Mutations in an antibody Fv against a corrinoid adenosyltransferase

Target, a corrinoid adenosyltransferase from candidate phyla bacteria: MFKVYTKQGDNGFTLLPKISKKISKSDLVFEVLGTFDELGVCLGFLHTARLNDVKKVSIEVQKDLLSLGSLIISQGKISDATRKNWEKRVKELEEVIDYFQAKTDSIQSFILPGGCRESAFLHLSRVTCRRLERLVVRYIKKKKDMVFVVKYLNRLSDLLFVMARYVNKKLGFKDLIWENKA

Starting Fv, numbered sequentially along each chain: VH: QVQLVQSGAEVKKPGASVKVSCKASGYDFSSYNVSWVRQAPGQGIEWMGWISPSFYIKNYAQKVQGRVTMTTDRSTSTAYMDLRSLRSDDTAVYYCARLPMFSGFSYDDDDHIDVWGQGTTVTVSS VL: DVVMTQSPLSLPVTLGQPASISCRSSQSLSHSNGNDFNNWFQQRPGQSPRRLIYKASNRSSGVPDRFSGSGSGTDFTLKISRVEAEDVGFYYCMQSLGLTSTFGGGTKVEIK

Computed backbone of the complex, before any changes:
């Protein structure tokens, strides 16, 4: 979590967070870490979800995000064992996507994000996850041993989408369909 | 080295419950789902459900829905199947297994081999 | 629910001769990824089941090459090219498409 900036008008840059000004790439790393933290906070709203499977999946994803945030700032080479473990984790997300997908109807139109409270927070988490993915792509640019982080975030945004649809169906809220008609 | 070891045989009266344990060793328990099947005397194999230790998702066969609970304990690498409101037609050998998942994907190149427990005989009689 | 129908229910065989078991599903087991999610299991007397074939035609590790699977969609076949004494037992097909699995009723293979 980043430190709260002071409101001292002139020197906000020089007084705020314990950031070394000698690290020019550090601005991107703080955006990445901050967005990992923001996504975790968004998922925190699901701790009170009315559906137990949604709550439990959200908690396990929060744990994953903490681990990935720690890995992405590491200075060392990622071991083959660590990389293989995370590739397995990505496959596990695909299975969870299939689980929720099988419990929802196919949709071929855009939806208006919303419905029940859980669905709204899942959609907020989804779009935050998509922003985080873009930041991570920029950050890891040449570090091919970290491509699994991008894969994870990509699958996670799909999972959050199907979970949002699932909670609306299970709790009796309809997804609002948007059709581009004149 | 990869093993699933189940708890011992049980004799129960109708209306009781049974909880069968399935302890895994020799592989990463959290990375694979656990399936449960049963086989009544002289009969074929019946699928009961599966549970994912990783994300705690699970799915049960419709015939046992409402009477079965599957759980896992990652700290002991153990899966459990709890069957309640037992009837005489629940008399069977119960197996846990590491089977192909509903998606058919493998987590690595070495995981195409199924692994079965030795079976647990549950007898339900008056 | 997907129903898996096996035939024959009983298959007496002569050692060294071929054997064939059929399985039909009530729904297509084809997935959009090109795979057919039918599996074949063997259960020898007094033993736990063992998978022989996955994804319709792939032989599991350690399974002799005299076992082969074929078929797609709703119709699947397990063949044993030359039956050996150790092949006595029950054989089951199983679908694994989607969230559920369903076993066929089984085929008893025994030596004449």
């Amino acid at each position: 979590m980043f430190k709260v900036y002071t409101k001292q008008g002139d020197n906000g840059f020089t007084l705020l967070p314990k950031i070394s000004k000698k690290i020019s790439k550090s601005d991107l790393v703080f955006e990445v870490l901050g967005t990992f933290d923001e996504l975790g906070v968004c998922l925190g709203f699901l701790h009170t979800a009315r559906l137990n499977d949604v709550k439990k999946v959200s908690i396990e994803v929060q744990k994953d995000l903490l681990s990935l945030g720690s890995l992405i700032i590491s200075q060392g080479k990622i071991s083959d064992a660590t990389r293989k473990n995370w590739e397995k984790r990505v496959k596990e997300l695909e299975e969870v996507i299939d689980y929720f997908q099988a419990k929802t109807d196919s949709i071929q139109s855009f939806i208006l994000p919303g419905g029940c409270r859980e669905s709204a927070f899942l959609h907020l988490s989804r779009v935050t996850c998509r922003r985080l993915e873009r930041l991570v792509v920029r950050y890891i640019k040449k570090k091919k041993d970290m491509v699994f982080v991008v894969k994870y975030l990509n699958r996670l945004s799909d999972l959050l989408f199907v979970m949002a649809r699932y909670v609306n169906k299970k709790l009796g809220f309809k997804d609002l369909i948007w059709e581009n008609k004149a | 080295q990869v093993q699933l070891v189940q708890s011992g045989a049980e004799v129960k009266k109708p209306g009781a419950s049974v909880k069968v344990s399935c302890k895994a060793s020799g592989y990463d328990f959290s990375s694979y789902n656990v399936s449960w099947v049963r086989q009544a005397p002289g009969q074929g194999i019946e699928w009961m459900g599966w549970i994912s230790p990783s994300f705690y998702i699970k799915n049960y066969a419709q015939k046992v829905q409402g009477r079965v609970t599957m759980t896992t304990d990652r700290s002991t690498s153990t899966a459990y199947m709890d069957l309640r409101s037992l009837r005489s037609d629940d008399t069977a050998v119960y197996y846990c297994a590491r089977l192909p998942m509903f998606s058919g994907f493998s987590y690595d190149d070495d995981d195409h081999i199924d692994v079965w427990g030795q079976g647990t005989t549950v007898t339900v009689s008056s | 629910d997907v129903v898996m129908t096996q035939s024959p229910l009983s298959l007496p065989v002569t050692l060294g001769q071929p054997a064939s078991i059929s399985c039909r599903s009530s729904q297509s087991l084809s997935h959009s990824n090109g795979n057919d999610f039918n599996n074949w299991f063997q259960q020898r007397p007094g033993q736990s089941p063992r998978r022989l074939i996955y994804k319709a035609s792939n032989r599991s590790s350690g399974v002799p090459d005299r076992f082969s699977g074929s078929g797609s969609g709703t119709d699947f076949t397990l063949k044993i090219s030359r039956v050996e004494a150790e092949d006595v037992g029950f054989y089951y097909c199983m679908q694994s498409l989607g969230l559920t699995s369903t076993f066929g009723g089984g085929t008893k293979v025994e030596i004449k």

All structures here are predicted, and each verdict on binding comes from scoring those models rather than from measurement.

Mutant 1. Heavy phenylalanine 55 to asparagine in CDR-H2 is paired with heavy aspartate 108 to glutamate in CDR-H3. The modelled interface deteriorates sharply relative to the starting design, which remains the template. Heavy Phe55 lies against the target's helices, touching Val57, Leu93 and Val96 along with Glu60, Arg89 and Glu92, whereas heavy Asp108 has no stable contact. The mutant cannot be placed on the target reliably. A small polar amide is probably a poor substitute for a ring on this partly hydrophobic patch, though the two mutations are not tested apart.

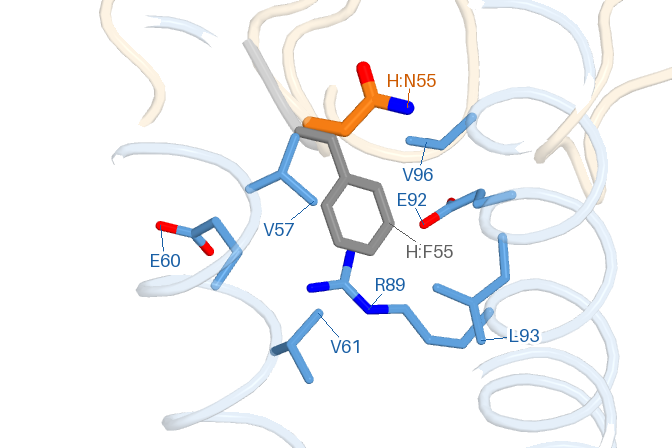
Heavy phenylalanine 55 to asparagine, overlaid on the template's pose near target Val57, Leu93 and Val96, with the old side chain gray, the new one orange and target residues blue. Throughout, dashed lines are the polar contacts of just the one model drawn; only those that persist from model to model count as bonds in the text.

Mutant 2. Light asparagine 38 becomes leucine in CDR-L1. Predicted affinity is essentially unchanged, and the template is kept. Neither side chain holds a contact with the target, so the added hydrophobic surface appears to have nothing there to work on.

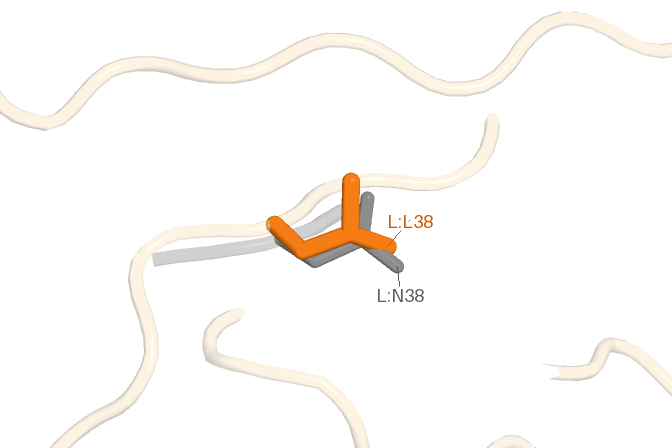
Light asparagine 38 to leucine, with no target residue near enough to draw.

Mutant 3. The mutation is heavy serine 31 to glutamate, in CDR-H1. It scores far below the template and is dropped. The serine only grazes target Lys88 and Glu92, and with glutamate the model finds no dependable binding mode. A carboxylate could in principle pair with Lys88, but repulsion from Glu92 may outweigh that attraction.

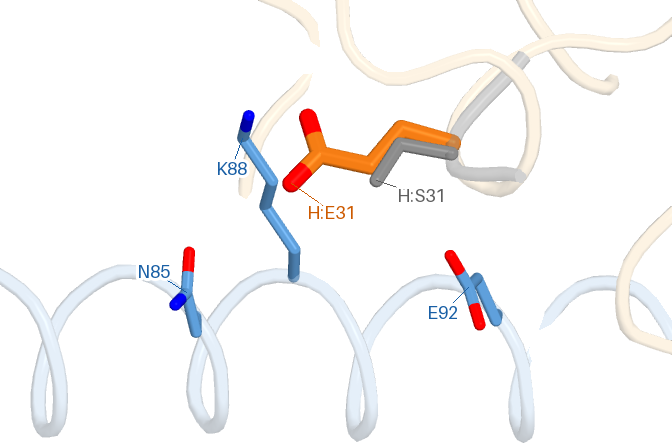
Heavy serine 31 to glutamate, overlaid on the template's pose beside target Asn85, Lys88 and Glu92.

Mutant 4. Heavy lysine 58 to arginine in CDR-H2 comes with heavy phenylalanine 102 to tyrosine in CDR-H3. By the model, this pair is much less likely to bind, so the template stands. Heavy Lys58 brushes target Tyr99, and heavy Phe102 rests against target Glu95. The mutant's placement is too uncertain to read new contacts from. Both substitutions are chemically conservative, and the old contacts do not explain so large a loss.

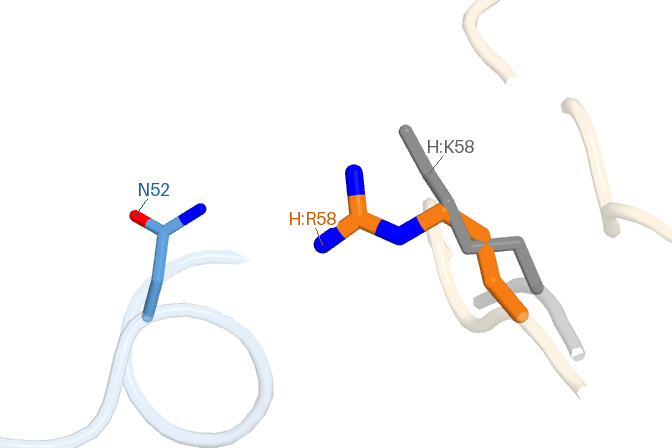
Heavy lysine 58 to arginine, shown with target Asn52.

Mutant 5. This one combines heavy serine 31 to lysine with heavy serine 54 to tyrosine in CDR-H2. Predicted affinity falls steeply, and neither mutation is kept. In the template, heavy Ser54 hydrogen-bonds to target Glu92 and heavy Ser31 lies near target Lys88, while the mutant has no trustworthy pose. Tyrosine may be too large for the serine's place, and the new lysine may be repelled by Lys88. Either could be responsible.

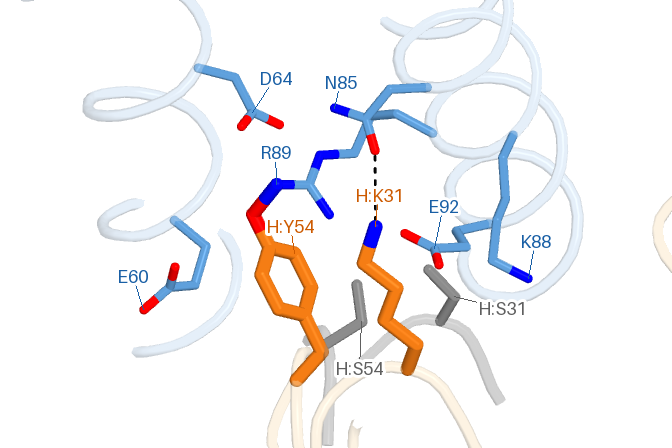
Heavy serine 54 to tyrosine and heavy serine 31 to lysine, with target residues including Lys88, Arg89 and Glu92.

Mutant 6. Heavy serine 54 is changed to glycine. The mutant scores about level with the template, which stays in place. The serine's hydrogen bond to target Glu92 gives way to one between the glycine backbone and target Arg89. This looks like an even trade and suggests that the hydroxyl is dispensable.

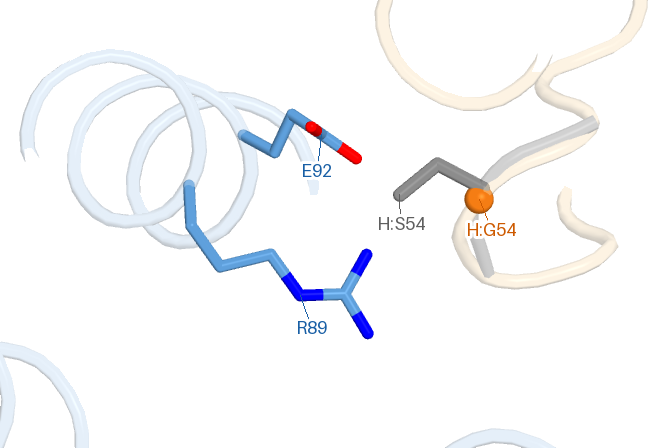
Heavy serine 54 to glycine, beside target Arg89 and Glu92.

Mutant 7. Two CDR-H2 mutations are made, heavy serine 54 to isoleucine and heavy tyrosine 56 to histidine. The modelled interface deteriorates severely, and both are discarded. No convincing complex emerges to replace the one in which heavy Ser54 bonds to target Glu92 and heavy Tyr56 leans on target Lys56 and Glu60. Isoleucine brings a branched, nonpolar group into a charged spot, and histidine offers a smaller packing surface than tyrosine. Both are plausible costs, but their shares are unknown.

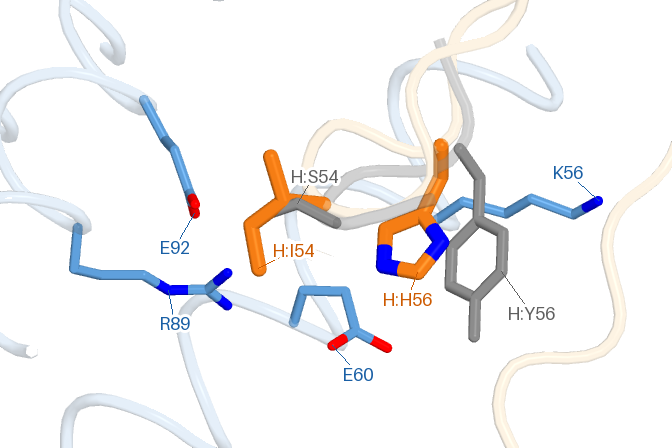
Heavy serine 54 to isoleucine and heavy tyrosine 56 to histidine, overlaid on the template's pose near target Lys56, Glu60, Arg89 and Glu92.

Mutant 8. Two CDR-H1 mutations are made, heavy aspartate 28 to isoleucine and heavy serine 31 to glutamine. Predicted affinity rises, and this mutant becomes the template. Heavy Gln31 hydrogen-bonds to target Asn85 and packs along target Lys88, where serine made only glancing contact. Heavy Ile28 just reaches Asn85, whereas the aspartate had no lasting partner. Hydrogen bonds also appear from heavy Asn33 to target Glu95 and from heavy Ser103 to target Asp98. A long, neutral amide may suit this mixed-charge surface better than the glutamate or lysine tried earlier, but the credit belongs to the pair of mutations.

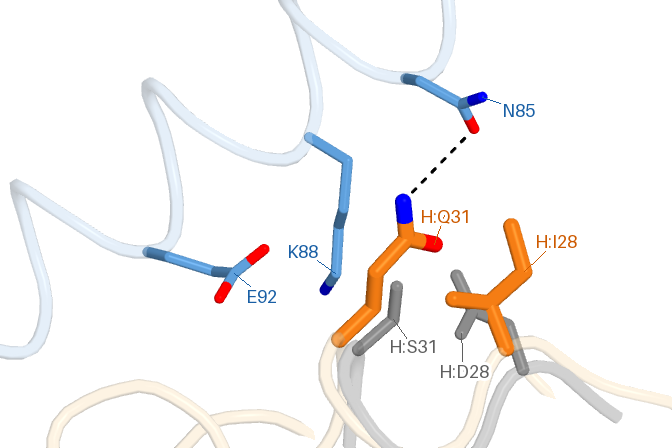
Heavy serine 31 to glutamine and heavy aspartate 28 to isoleucine, with target Asn85, Lys88 and Glu92.

Mutant 9. Heavy serine 103 becomes tyrosine in CDR-H3. The result scores below the new template and is set aside. The serine packs against target Asp98 and hydrogen-bonds to it. The tyrosine settles on target Glu95 instead, and the bond from heavy Asn33 to Glu95 disappears. The bulky ring seems to disturb the polar contacts around it by more than its own packing repays.

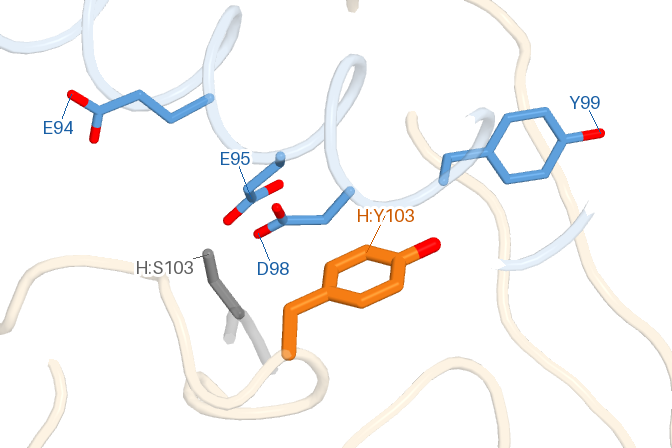
Heavy serine 103 to tyrosine, among target Glu94, Glu95, Asp98 and Tyr99.

Mutant 10. Heavy serine 54 is changed to threonine. The model rates this mutant far less likely to bind, and the template is retained. In the current template, heavy Ser54 hydrogen-bonds to both target Arg89 and Glu92, but with threonine no reliable pose is found. Since the hydroxyl is preserved, the extra methyl group is the likely problem, through crowding or a change in the loop's backbone. That reading fits the tolerance of glycine and the losses in the mutants carrying tyrosine or isoleucine here.

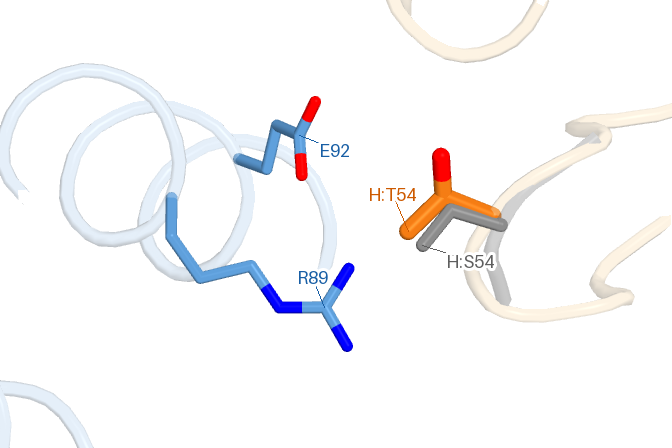
Heavy serine 54 to threonine, beside target Arg89 and Glu92.

Mutant 11. The mutation is heavy methionine 101 to phenylalanine, in CDR-H3. Predicted affinity holds roughly steady, so methionine stays. It packs against target Glu95, while the phenylalanine keeps no consistent contact. That packing apparently contributes little.

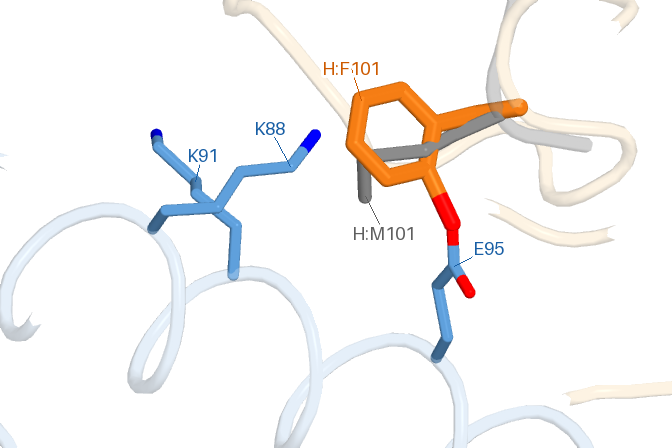
Heavy methionine 101 to phenylalanine, shown with target Lys88, Lys91 and Glu95.

Mutant 12. Heavy serine 103 to threonine is combined with light leucine 99 to aspartate in CDR-L3. The modelled interface deteriorates greatly, and the pair is rejected. Heavy Thr103 loses the serine's hydrogen bond and only skims target Asp98. Light Leu99 packs against target Tyr99, Ala102 and Lys103, and the aspartate keeps touching the tyrosine and alanine while forming a salt bridge with the lysine. Heavy Phe105 also gains contact with target Glu94. The new salt bridge does not rescue the mutant, perhaps because a charge against nonpolar side chains is costly to desolvate, although the threonine may contribute too.

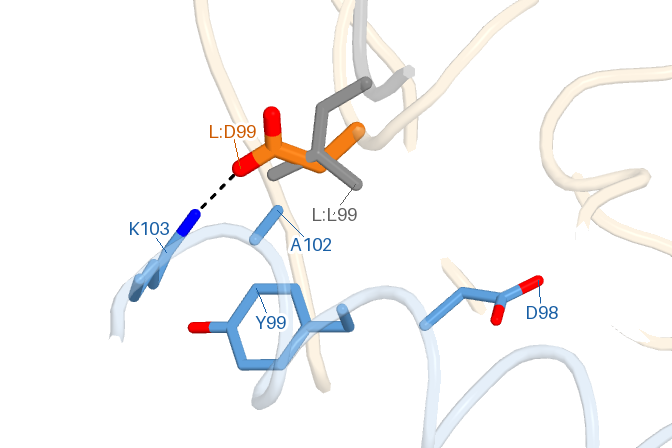
Light leucine 99 to aspartate, with target Asp98, Tyr99, Ala102 and Lys103.

Mutant 13. In CDR-H3, heavy serine 103 to leucine accompanies heavy serine 106 to leucine. Together they score far below the template and go no further. Heavy Ser103 bonds to target Asp98, and heavy Ser106 lightly touches target Lys91, Glu94 and Asp98. With the leucines, the complex is no longer predicted with confidence. Larger, greasy side chains probably fit this charged face poorly, though neither is tested alone.

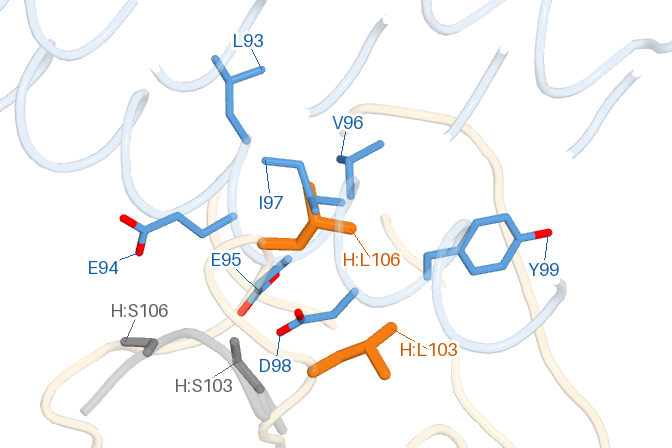
Heavy serine 106 to leucine and heavy serine 103 to leucine, overlaid on the template's pose near target Glu94, Glu95 and Asp98.

Mutant 14. Heavy serine 54 to glycine is made again, now alongside heavy Ile28 and Gln31. The modelled interface improves, and this mutant takes over as the template. The serine's bonds to target Arg89 and Glu92 are replaced by a backbone bond to Arg89. Farther away, heavy Phe105 gains packing on target Glu95, while heavy Ser103 loses its bond to target Asp98. Glycine may let the loops settle differently, but the contacts do not fully explain the gain. The same mutation was neutral in mutant 6, so its value seems to depend on the surrounding sequence.

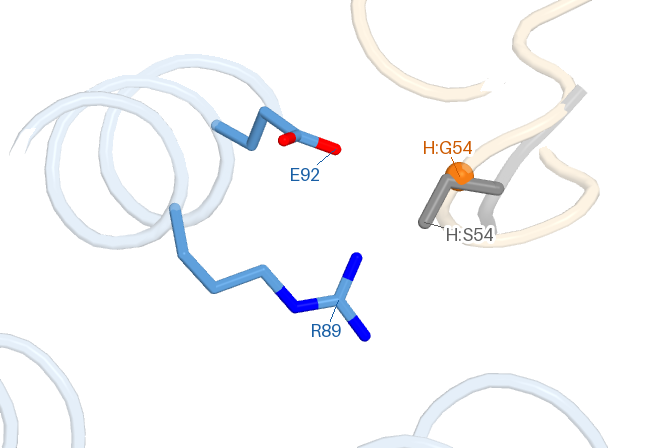
Heavy serine 54 to glycine, shown with target Arg89 and Glu92.

Mutant 15. Heavy isoleucine 57 to leucine in CDR-H2 is paired with heavy serine 103 to tyrosine. Predicted affinity falls a long way, leaving the template as it is. Heavy Ile57 packs on target Val96 and Tyr99, and heavy Ser103 now only grazes target Asp98. The mutant yields no credible pose. Tyrosine at 103 was already unfavorable on the previous template, and leucine's different branching may add a packing defect, but its effect is not isolated.

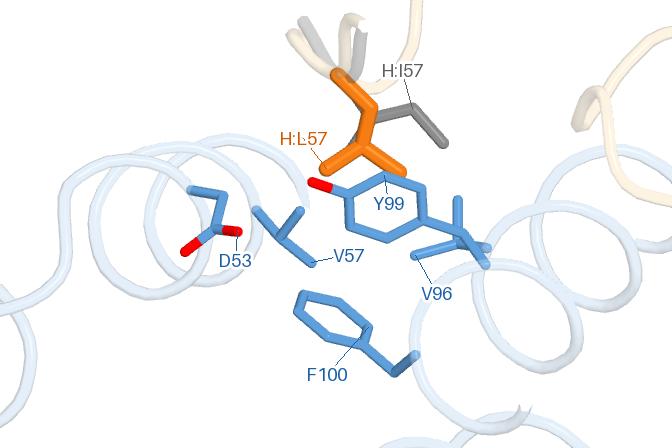
Heavy isoleucine 57 to leucine, overlaid on the template's pose near target Val57, Val96, Tyr99 and Phe100.

The best design overall is mutant 14, which scores above the start and has a confidently predicted interface. It carries heavy aspartate 28 to isoleucine, serine 31 to glutamine and serine 54 to glycine.

Final sequence: VH: QVQLVQSGAEVKKPGASVKVSCKASGYIFSQYNVSWVRQAPGQGIEWMGWISPGFYIKNYAQKVQGRVTMTTDRSTSTAYMDLRSLRSDDTAVYYCARLPMFSGFSYDDDDHIDVWGQGTTVTVSS VL: DVVMTQSPLSLPVTLGQPASISCRSSQSLSHSNGNDFNNWFQQRPGQSPRRLIYKASNRSSGVPDRFSGSGSGTDFTLKISRVEAEDVGFYYCMQSLGLTSTFGGGTKVEIK

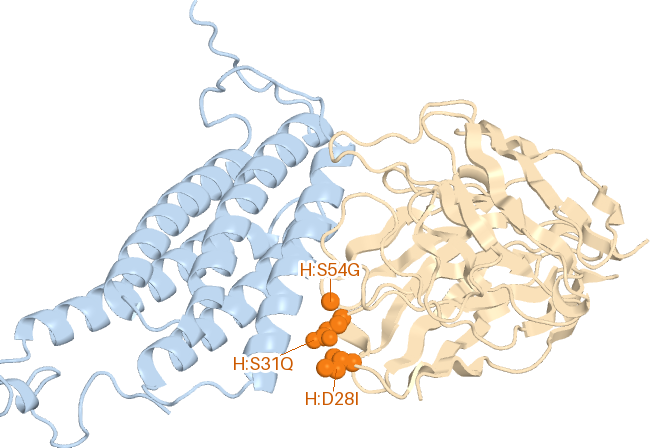
The whole final complex, with the target pale blue, the binder pale orange and the side chains that differ from the start as orange spheres.

Against this helical surface, the predictions favor a hydrophobic and aromatic core in CDR-H2. Heavy Phe55 covers target Val57, Leu93 and Val96, heavy Tyr56 lies on target Lys56 and Glu60, and heavy Ile57 meets target Val96 and Tyr99. Light Leu99 extends the packing to target Ala102 and Lys103, and heavy framework Arg74 pairs with target Glu60 despite the nearby like charge of target Lys63. The case for keeping the core and light Leu99 rests on their contacts and on double mutants.

Around that core, the models favor neutral polar groups. Heavy Gln31, introduced with Ile28, bonds to target Asn85 and joins heavy Tyr32 against target Lys88. Heavy Asn33 and Tyr107 bond to target Glu95, with heavy Met101 and Phe105 packed alongside. Heavy position 54 does best as glycine, whose backbone bonds to target Arg89, and heavy 103 as serine.

The clearest predicted liabilities, each tested alone, are glutamate at heavy 31, threonine at heavy 54 and tyrosine at heavy 103. Paired mutations also argue, less firmly, against other bulky residues at heavy 54 and 103, leucine at heavy 106, lysine at heavy 31 and an acid at light 99.